# A nanobody against a bacterial polyketide cyclase

The binder covers a patch of a bacterial polyketide cyclase made up of an exposed strand flanked by acidic residues, the face of a helix, and a group of largely nonpolar strand residues.

Target sequence: MTDRDDIIDVLVRYATGIDRRDWPLFRTVFTEDCVLDYGEIGSWDGVDAVTEFMEQTHAMAGHTLHRMSNHAITVAGDTATARTYIDALVLAQNNNSGVNAVGFYDDELVRTGHGWHISRRKFTPVRVVGV

Starting nanobody: QVQLQESGGGLVQAGGSLRLSCAVSGSSLGRYIMDWYRQAPGKQRELVASLFLYLPIYYADSVKGRFTITRDNAKNTVYLQMNSLKPEDTAVYYCHARTNSRGRRYPREEYWGQGTQVTVSS

Computed backbone of the complex, before any changes:
């Protein structure tokens, strides 16, 4: 597989980990010392911090669906950048209402002996609406 | 220094309504997940509602359809509208704020208000 294909698989694993509540899988997406900036949602230093937040906030949710698309990826040796369009649906436990957030992830990635990992992410919201 | 100030409690007849307010000072409301808790005499404090912009609003089953949590960013205030009140809703109601961010640059922050008494008479 190409580096581009491998990076897209990392991005899909992020969505799969959250939507299946597979937190061990979710953790494989990031470097241990990753830095995430989600603006008003929050900011996290390290994979432990972001995993704790995601687990806590999704424990009270119903169905969720994170769709990743329109990948703009640039690879330079063992580093890469990616812009991804994100469309996230997070329903309440009864699945009758929820939140839909759309925006961009701007990621920096590094390749290690264990594959590609996100080392830095910024989430830029375009719109967040109740559904 | 972050402070939470509840107001709007009181005595009300069953079937009535009250609106609680929680004014946040010393920081922006948007930095926090905002909760309402309540504690009846002899009982443990229980989560009533939780509001965060990017997540579905949470309500305890005992209050769903009767209570509504909202926010006013201009006033830096969170509200709990309580309708169709029951004697079982009698409690001290507490506003609670907690940070979403975590890590070396983002210590955990948690703040409680002093509480406001709600008494529902039958």
């Amino acid at each position: 597989m190409t580096d581009r294909d491998d990076i897209i698989d990392v991005l899909v694993r992020y969505a799969t980990g959250i939507d299946r509540r597979d937190w061990p899988l979710f953790r494989t997406v990031f470097t241990e010392d990753c830095v995430l900036d989600y603006g008003e949602i929050g900011s996290w230093d390290g994979v432990d911090a972001v995993t704790e937040f995601m687990e806590q906030t999704h424990a009270m949710a119903g169905h969720t669906l994170h769709r990743m698309s329109n990948h703009a990826i640039t690879v330079a040796g063992d580093t890469a950048t990616a812009r991804t369009y994100i469309d996230a649906l997070v329903l309440a436990q009864n699945n009758n209402s929820g939140v839909n957030a759309v925006g961009f992830y701007d990621d920096e990635l590094v390749r290690t002996g264990h594959g590609w990992h996100i080392s830095r992410r910024k989430f830029t919201p375009v719109r967040v609406v109740g559904v | 220094q972050v402070q939470l100030q509840e107001s709007g409690g009181g005595l009300v007849q069953a079937g009535g309504s009250l609106r609680l307010s929680c004014a946040v000072s010393g920081s922006s409301l948007g930095r926090y997940i905002m909760d309402w808790y309540r504690q009846a005499p002899g009982k443990q404090r229980e989560l009533v509602a939780s509001l965060f912009l990017y997540l579905p609003i949470y309500y305890a089953d005992s209050v769903k359809g009767r209570f509504t949590i909202t926010r006013d960013n201009a006033k830096n205030t969170v509200y709990l509208q309580m309708n169709s009140l029951k004697p079982e809703d009698t409690a001290v109601y507490y506003c609670h704020a907690r940070t979403n961010s975590r890590g070396r640059r983002y210590p955990r922050e948690e703040y409680w208000g002093q509480g406001t008494q709600v008494t529902v008479s039958s």

Residues are numbered sequentially along each chain, without an antibody numbering scheme. Nothing here is measured: the structures are modelled, and each effect on binding is a computational judgement of the modelled interface. In every round, a script mutates the template, meaning the best design so far.

## CDR3 at the exposed strand

Round 1 makes S101→N and G103→D. Binder S101 rests on target S43 and hydrogen-bonds to its backbone, while G103 grazes target D45. Does predicted binding get worse or better?

Prediction: Worse, most likely, so the template stays. N101 keeps the backbone bond, and both new side chains hydrogen-bond to target S43. However, D103 puts a negative charge beside target D45. Binder R105 loses its salt bridge and backbone bond to that residue, although R102 and R104 gain salt bridges. Repulsion may outweigh the gains, but the two mutations cannot be separated.

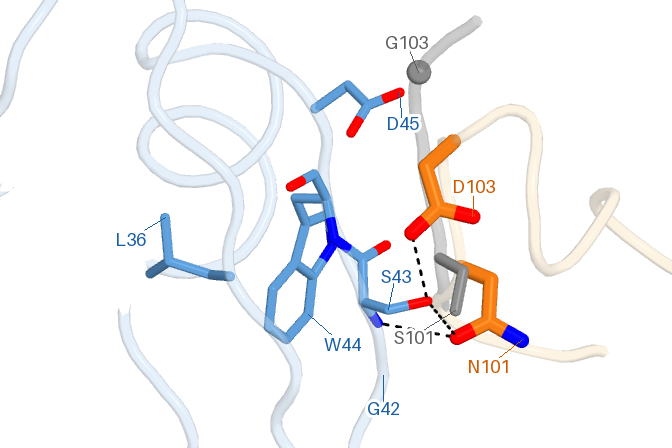
G103→D and S101→N near target S43, W44 and D45, with old side chains gray, new ones orange and target residues blue. Throughout, dashed lines are the polar contacts of just the one model drawn; the text goes by what most predictions agree on, which may be fewer bonds.

## Around CDR2

Round 2 makes Y54→F and Y58→W. Binder Y54 lies against target E40, I41 and V128, and Y58 against M60. Claim: this variant is predicted to bind better than the template. Agree or disagree?

Prediction: Agree, and it becomes the template. The pose shifts, placing F54 on target V99, V129 and G130, while W58 only brushes M60. Binder F52 gains target F53 and T57, though L55 and P56 give up some packing. Losing the hydroxyl plausibly suits the ring to its nonpolar site, but neither mutation is tested alone.

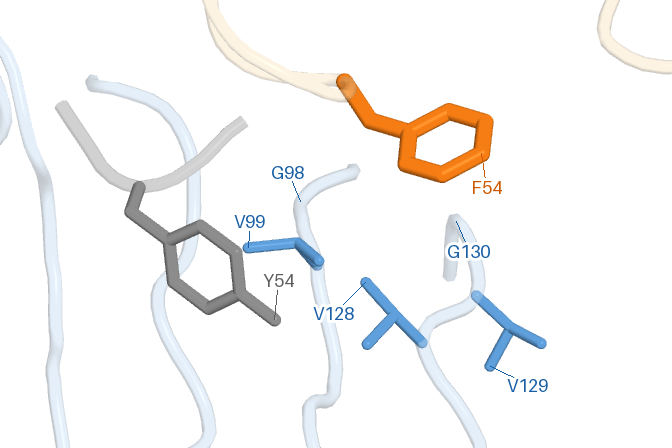
Y54→F near target V99, V129 and G130, with the old binder overlaid on the new pose.

Round 3 makes L55→K. In the template, binder L55 nestles against target V90, A92, G98 and V99. Will lysine let the modelled binder engage more strongly?

Prediction: No, far less strongly, and the leucine stays. The variant cannot be placed reliably on the target. A likely reason is the cost of moving a charge out of water into a nonpolar patch with no acid to pair with.

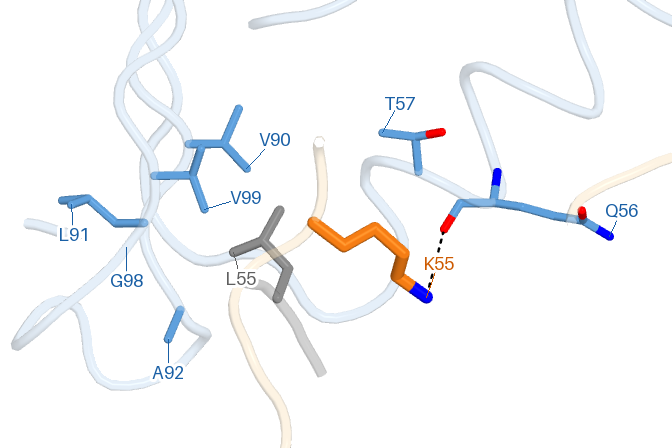
L55→K among target V90, A92, G98 and V99.

Round 4 makes I57→L and W58→G, plus R98→L in CDR3. Binder I57 contacts target Q56 and T57, whereas W58 and R98 only skim M60 and Q56, respectively. What happens to predicted affinity?

Prediction: Affinity rises, and all three mutations are carried forward. L57 sits on target T57, and neither G58 nor L98 makes a lasting contact. Binder I33 and R102 now reach target Q56, and R102 also meets A49. Shedding bulky, little-used side chains may let their neighbours settle closer, though no single mutation can be credited.

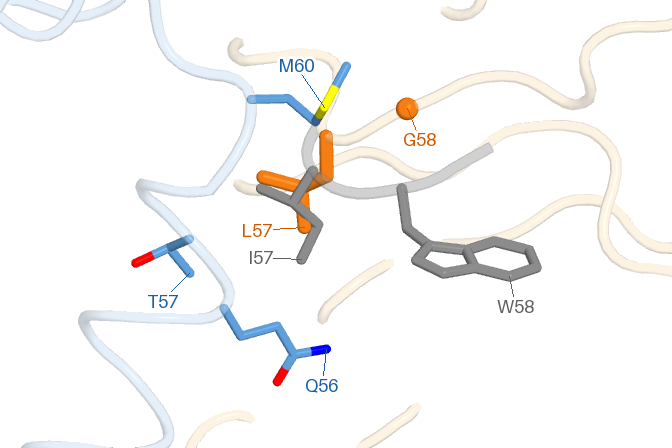
I57→L and W58→G beside target Q56, T57 and M60.

## CDR3 and the neighbouring loops

Round 5 makes G30→S and R105→G. Binder G30, in CDR1, lightly touches target E40 and I41. R105 lies against target D45, forming a salt bridge and a backbone hydrogen bond. Is the variant predicted to be weaker or stronger?

Prediction: Weaker, so the template is unchanged. S30 grazes target E40, and G105 keeps only a faint contact with D45. The lost charge pair is the likelier cause, although this round alone cannot show it.

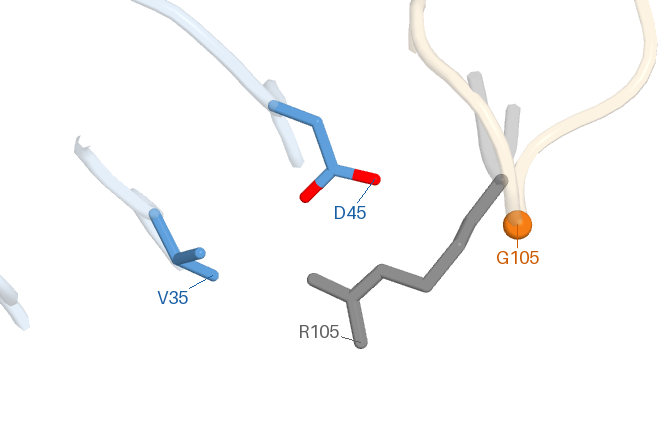
R105→G near target V35 and D45.

Round 6 makes Y106→R. The binder's tyrosine lies across target S43, W44 and D45. Does predicted binding get worse or better?

Prediction: Worse, most likely, and the tyrosine is kept. R106 leaves that surface and hydrogen-bonds to the backbone of target G39. Binder N100 loses its bond to target I41, and binder R105 comes close to the like-charged target R120. The tyrosine's flat ring seems to brace the loop in a way that flexible arginine does not.

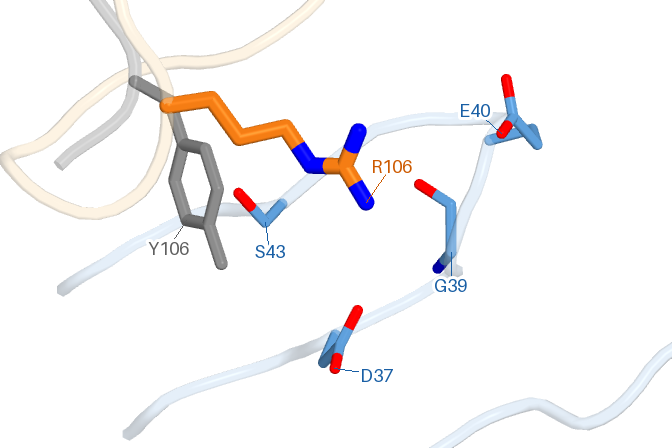
Y106→R near target D37, G39, E40 and S43, with the old binder overlaid on the new pose.

Round 7 makes F52→P, L57→F and S101→A. Binder F52 presses on target I41, F53 and T57, L57 also touches T57, and S101 bonds to the S43 backbone. Claim: this variant is predicted to outperform the template. Agree or disagree?

Prediction: Disagree; it binds far worse and is dropped. No dependable pose emerges. Proline removes a well-packed ring and may distort CDR2, phenylalanine adds bulk, and alanine lacks serine's hydroxyl. Any of these could be responsible.

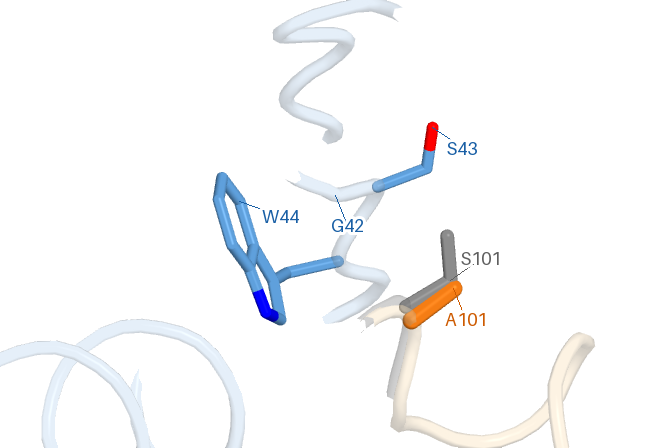
S101→A beside target G42, S43 and W44.

Round 8 makes N100→Q, R102→N and Y106→W. Binder N100 bonds to the backbone of target I41, bonds through its own backbone to W44, and touches F53. R102 pairs backbone to backbone with target S43 and D45, rests on W44 and A49, and makes a salt bridge to E52 and a hydrogen bond to Q56. Y106 covers target S43 to D45. Will the modelled variant engage more strongly?

Prediction: No, far less strongly, and the template stands. Q100 keeps only the W44 bond, N102 keeps only the S43 pairing, and W106 hardly reaches S43. Related chemistry is apparently not enough here, perhaps because length and shape also matter.

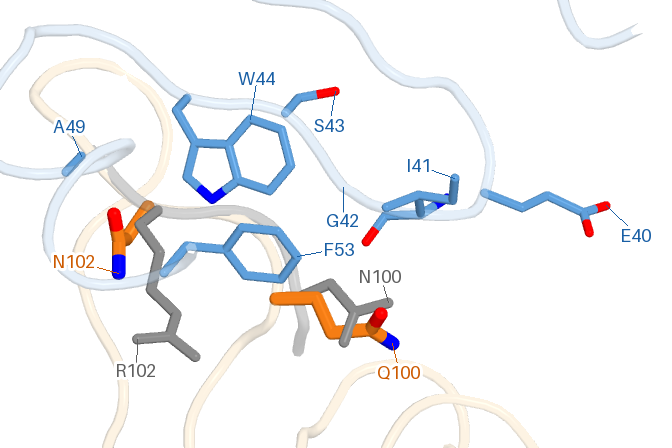
R102→N and N100→Q near target I41, S43, W44, A49 and F53.

Round 9 makes F54→S, N100→L and R102→V. Binder F54 rests on target V99, V129 and G130, while N100 and R102 link the target's exposed strand to its helix. What happens to predicted affinity?

Prediction: Affinity falls, so none of these is kept. The pose shifts and S54 has no stable contact. L100 and V102 retain their backbone bonds, but the polar links to target I41, E52 and Q56 disappear. New contacts, including backbone pairing between binder L57 and target Q93, evidently do not make up for the losses.

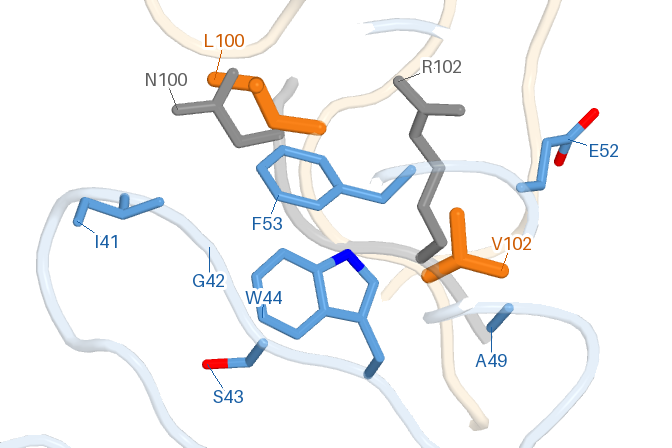
R102→V and N100→L near target I41, S43, W44, E52 and F53.

Round 10 makes N100→L alone. The binder's asparagine bonds to target I41 and W44 and touches F53. Is the variant predicted to be weaker or stronger?

Prediction: Much weaker, and the asparagine stays. L100 keeps W44 and F53 but cannot bond to the I41 backbone, and binder R102 loses its salt bridge to target E52. The amide probably helps position the whole loop. The contacts do not clearly explain why round 9, which includes this mutation, suffers less.

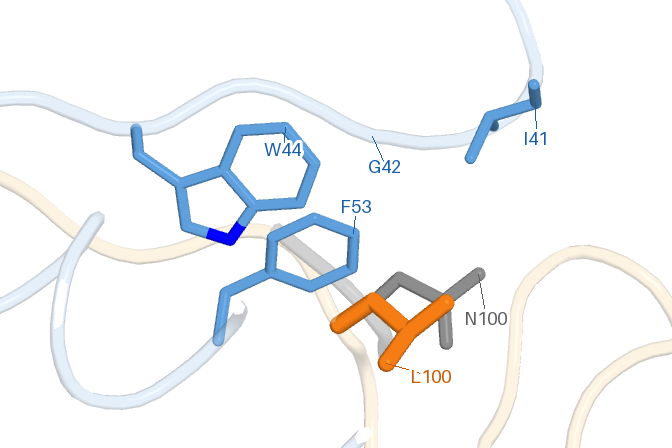
N100→L beside target I41, G42, W44 and F53.

Round 11 makes F54→N, R102→L and Y106→E. Binder F54 occupies the site by target V129, R102 reaches E52 and Q56, and Y106 lies over S43 to D45. Does predicted binding get worse or better?

Prediction: Far worse, most likely, and the variant is discarded. It has no trustworthy pose. Two aromatic contacts and a salt bridge are removed together, and E106 may be repelled by target D45, so the blame cannot be assigned.

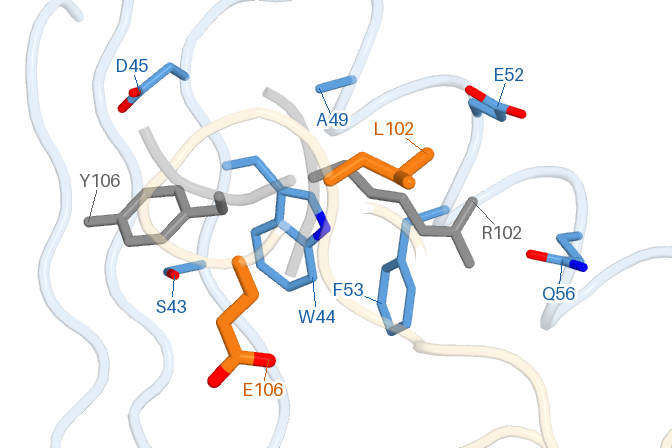
R102→L and Y106→E near target S43, W44, D45, E52 and Q56.

Round 12 makes N100→D and Y106→R. Binder N100 bonds to the backbone of target I41, and Y106 rests on the strand just beyond. Claim: this variant is predicted to bind better. Agree or disagree?

Prediction: Disagree; it binds far worse, leaving the template in place. Both new residues make only glancing contacts, and binder S101 lets go of target S43. Since Y106→R alone costs less, D100 probably adds to the damage. Aspartate has asparagine's shape but cannot donate a hydrogen bond to a backbone carbonyl.

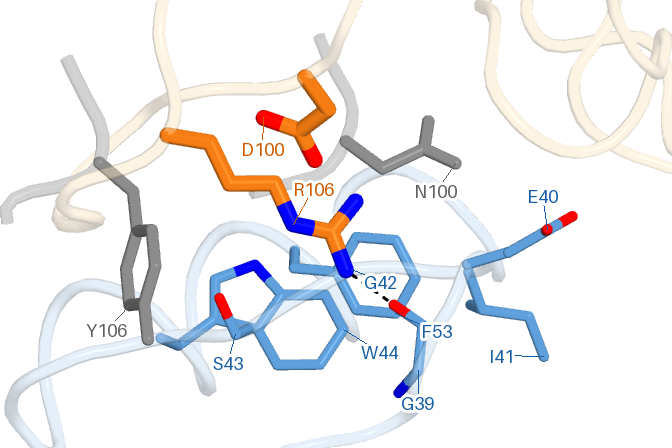
N100→D and Y106→R along target G39 to W44 and near F53.

Round 13 makes G30→K and G103→Y. Binder G30 skims target E40 and I41, and G103 skims D45 and A49. Will the larger side chains let the modelled binder engage more strongly?

Prediction: No, far less strongly, and neither is kept. K30 only grazes target E40. Y103 rests on and bonds to target S43, but binder R102 loses its bond to Q56 and R105 its backbone bond to D45. That last loss also occurs in round 1, suggesting that the loop needs glycine at 103, although this position is never changed alone.

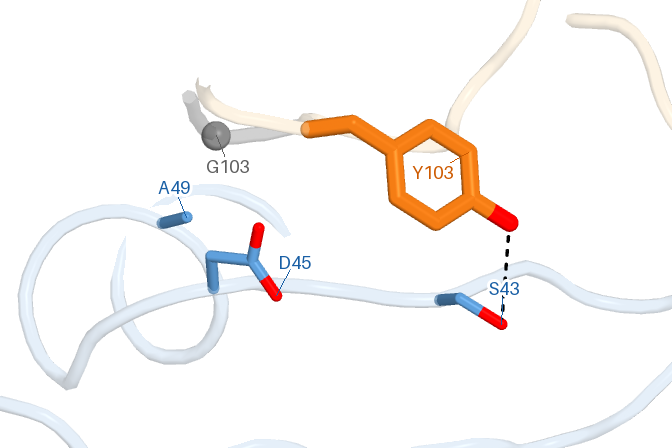
G103→Y near target S43, D45 and A49.

## CDR1 at the rim

Round 14 makes G30→S alone. The binder's glycine is just within reach of target E40 and I41. What happens to predicted affinity?

Prediction: Affinity rises, and this becomes the template. S30 touches the same residues just as lightly, but binder L53 now packs against target I41. Serine may steady CDR1 and its neighbours, though its own contacts do not explain the gain. The result also points to R105→G as the cause of the decline in round 5.

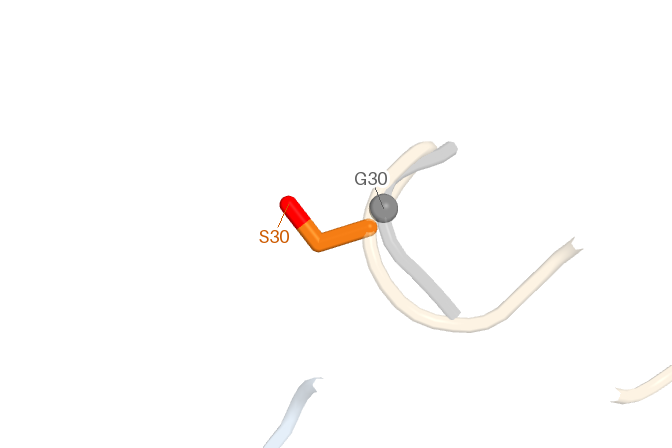
G30→S, with no target residue close enough to be drawn.

Round 15 makes S28→P. Binder S28 has only a slight contact with target E40. Is the variant predicted to be weaker or stronger?

Prediction: Weaker, so the serine stays. P28 has no lasting contact. Binder R31 leaves target E40 and L53 leaves I41, although R102 gains packing on E52. Proline's rigid backbone may reshape CDR1 unfavorably.

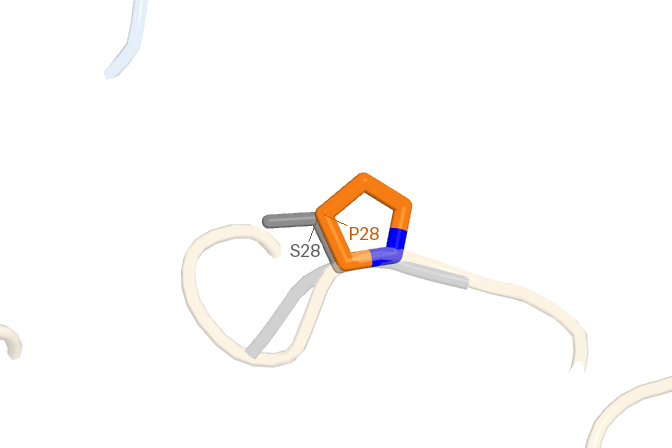
S28→P, with the old binder overlaid on the new pose and no target residue close enough to be drawn.

## What this target wants

The best design comes from round 14 and carries G30→S, Y54→F, I57→L, Y58→G and R98→L. Its interface is modelled with confidence, and it is predicted to bind far better than the starting nanobody.

Final nanobody: QVQLQESGGGLVQAGGSLRLSCAVSGSSLSRYIMDWYRQAPGKQRELVASLFLFLPLGYADSVKGRFTITRDNAKNTVYLQMNSLKPEDTAVYYCHALTNSRGRRYPREEYWGQGTQVTVSS

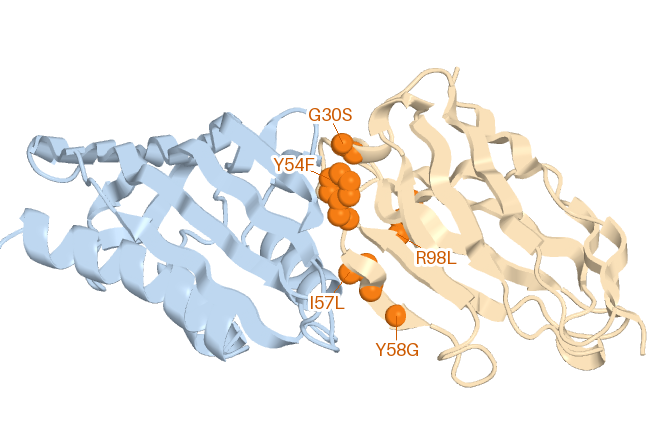
The final complex, with the target pale blue, the binder pale orange and the side chains that differ from the start as orange spheres.

The predictions favor a CDR3 that pairs closely with the target's exposed strand. Binder position 100 needs a short amide for the backbone of target I41, and Y106 supplies a flat ring over S43 to D45. S101 bonds to target S43, and G103 probably preserves the loop's shape. Arginines meet the target's acids, with R105 at D45, and R102 and R108 at E52.

In CDR2, the predictions favor nonpolar side chains: F52 and L53 by target I41, F54 on V129 and G130, L55 on V90 and A92, and L57 on T57. Position 58 appears not to need a large ring, and serine at 30 seems to help indirectly.

They disfavor lysine at binder position 55, leucine at 100, arginine at 106 and proline at 28, each tested alone. Combined mutations also argue against acids near target D45, bulk at 103, and removing the arginines at 102 or 105. An added contact rarely appears to pay if it disturbs the bonds that hold CDR3 to the strand.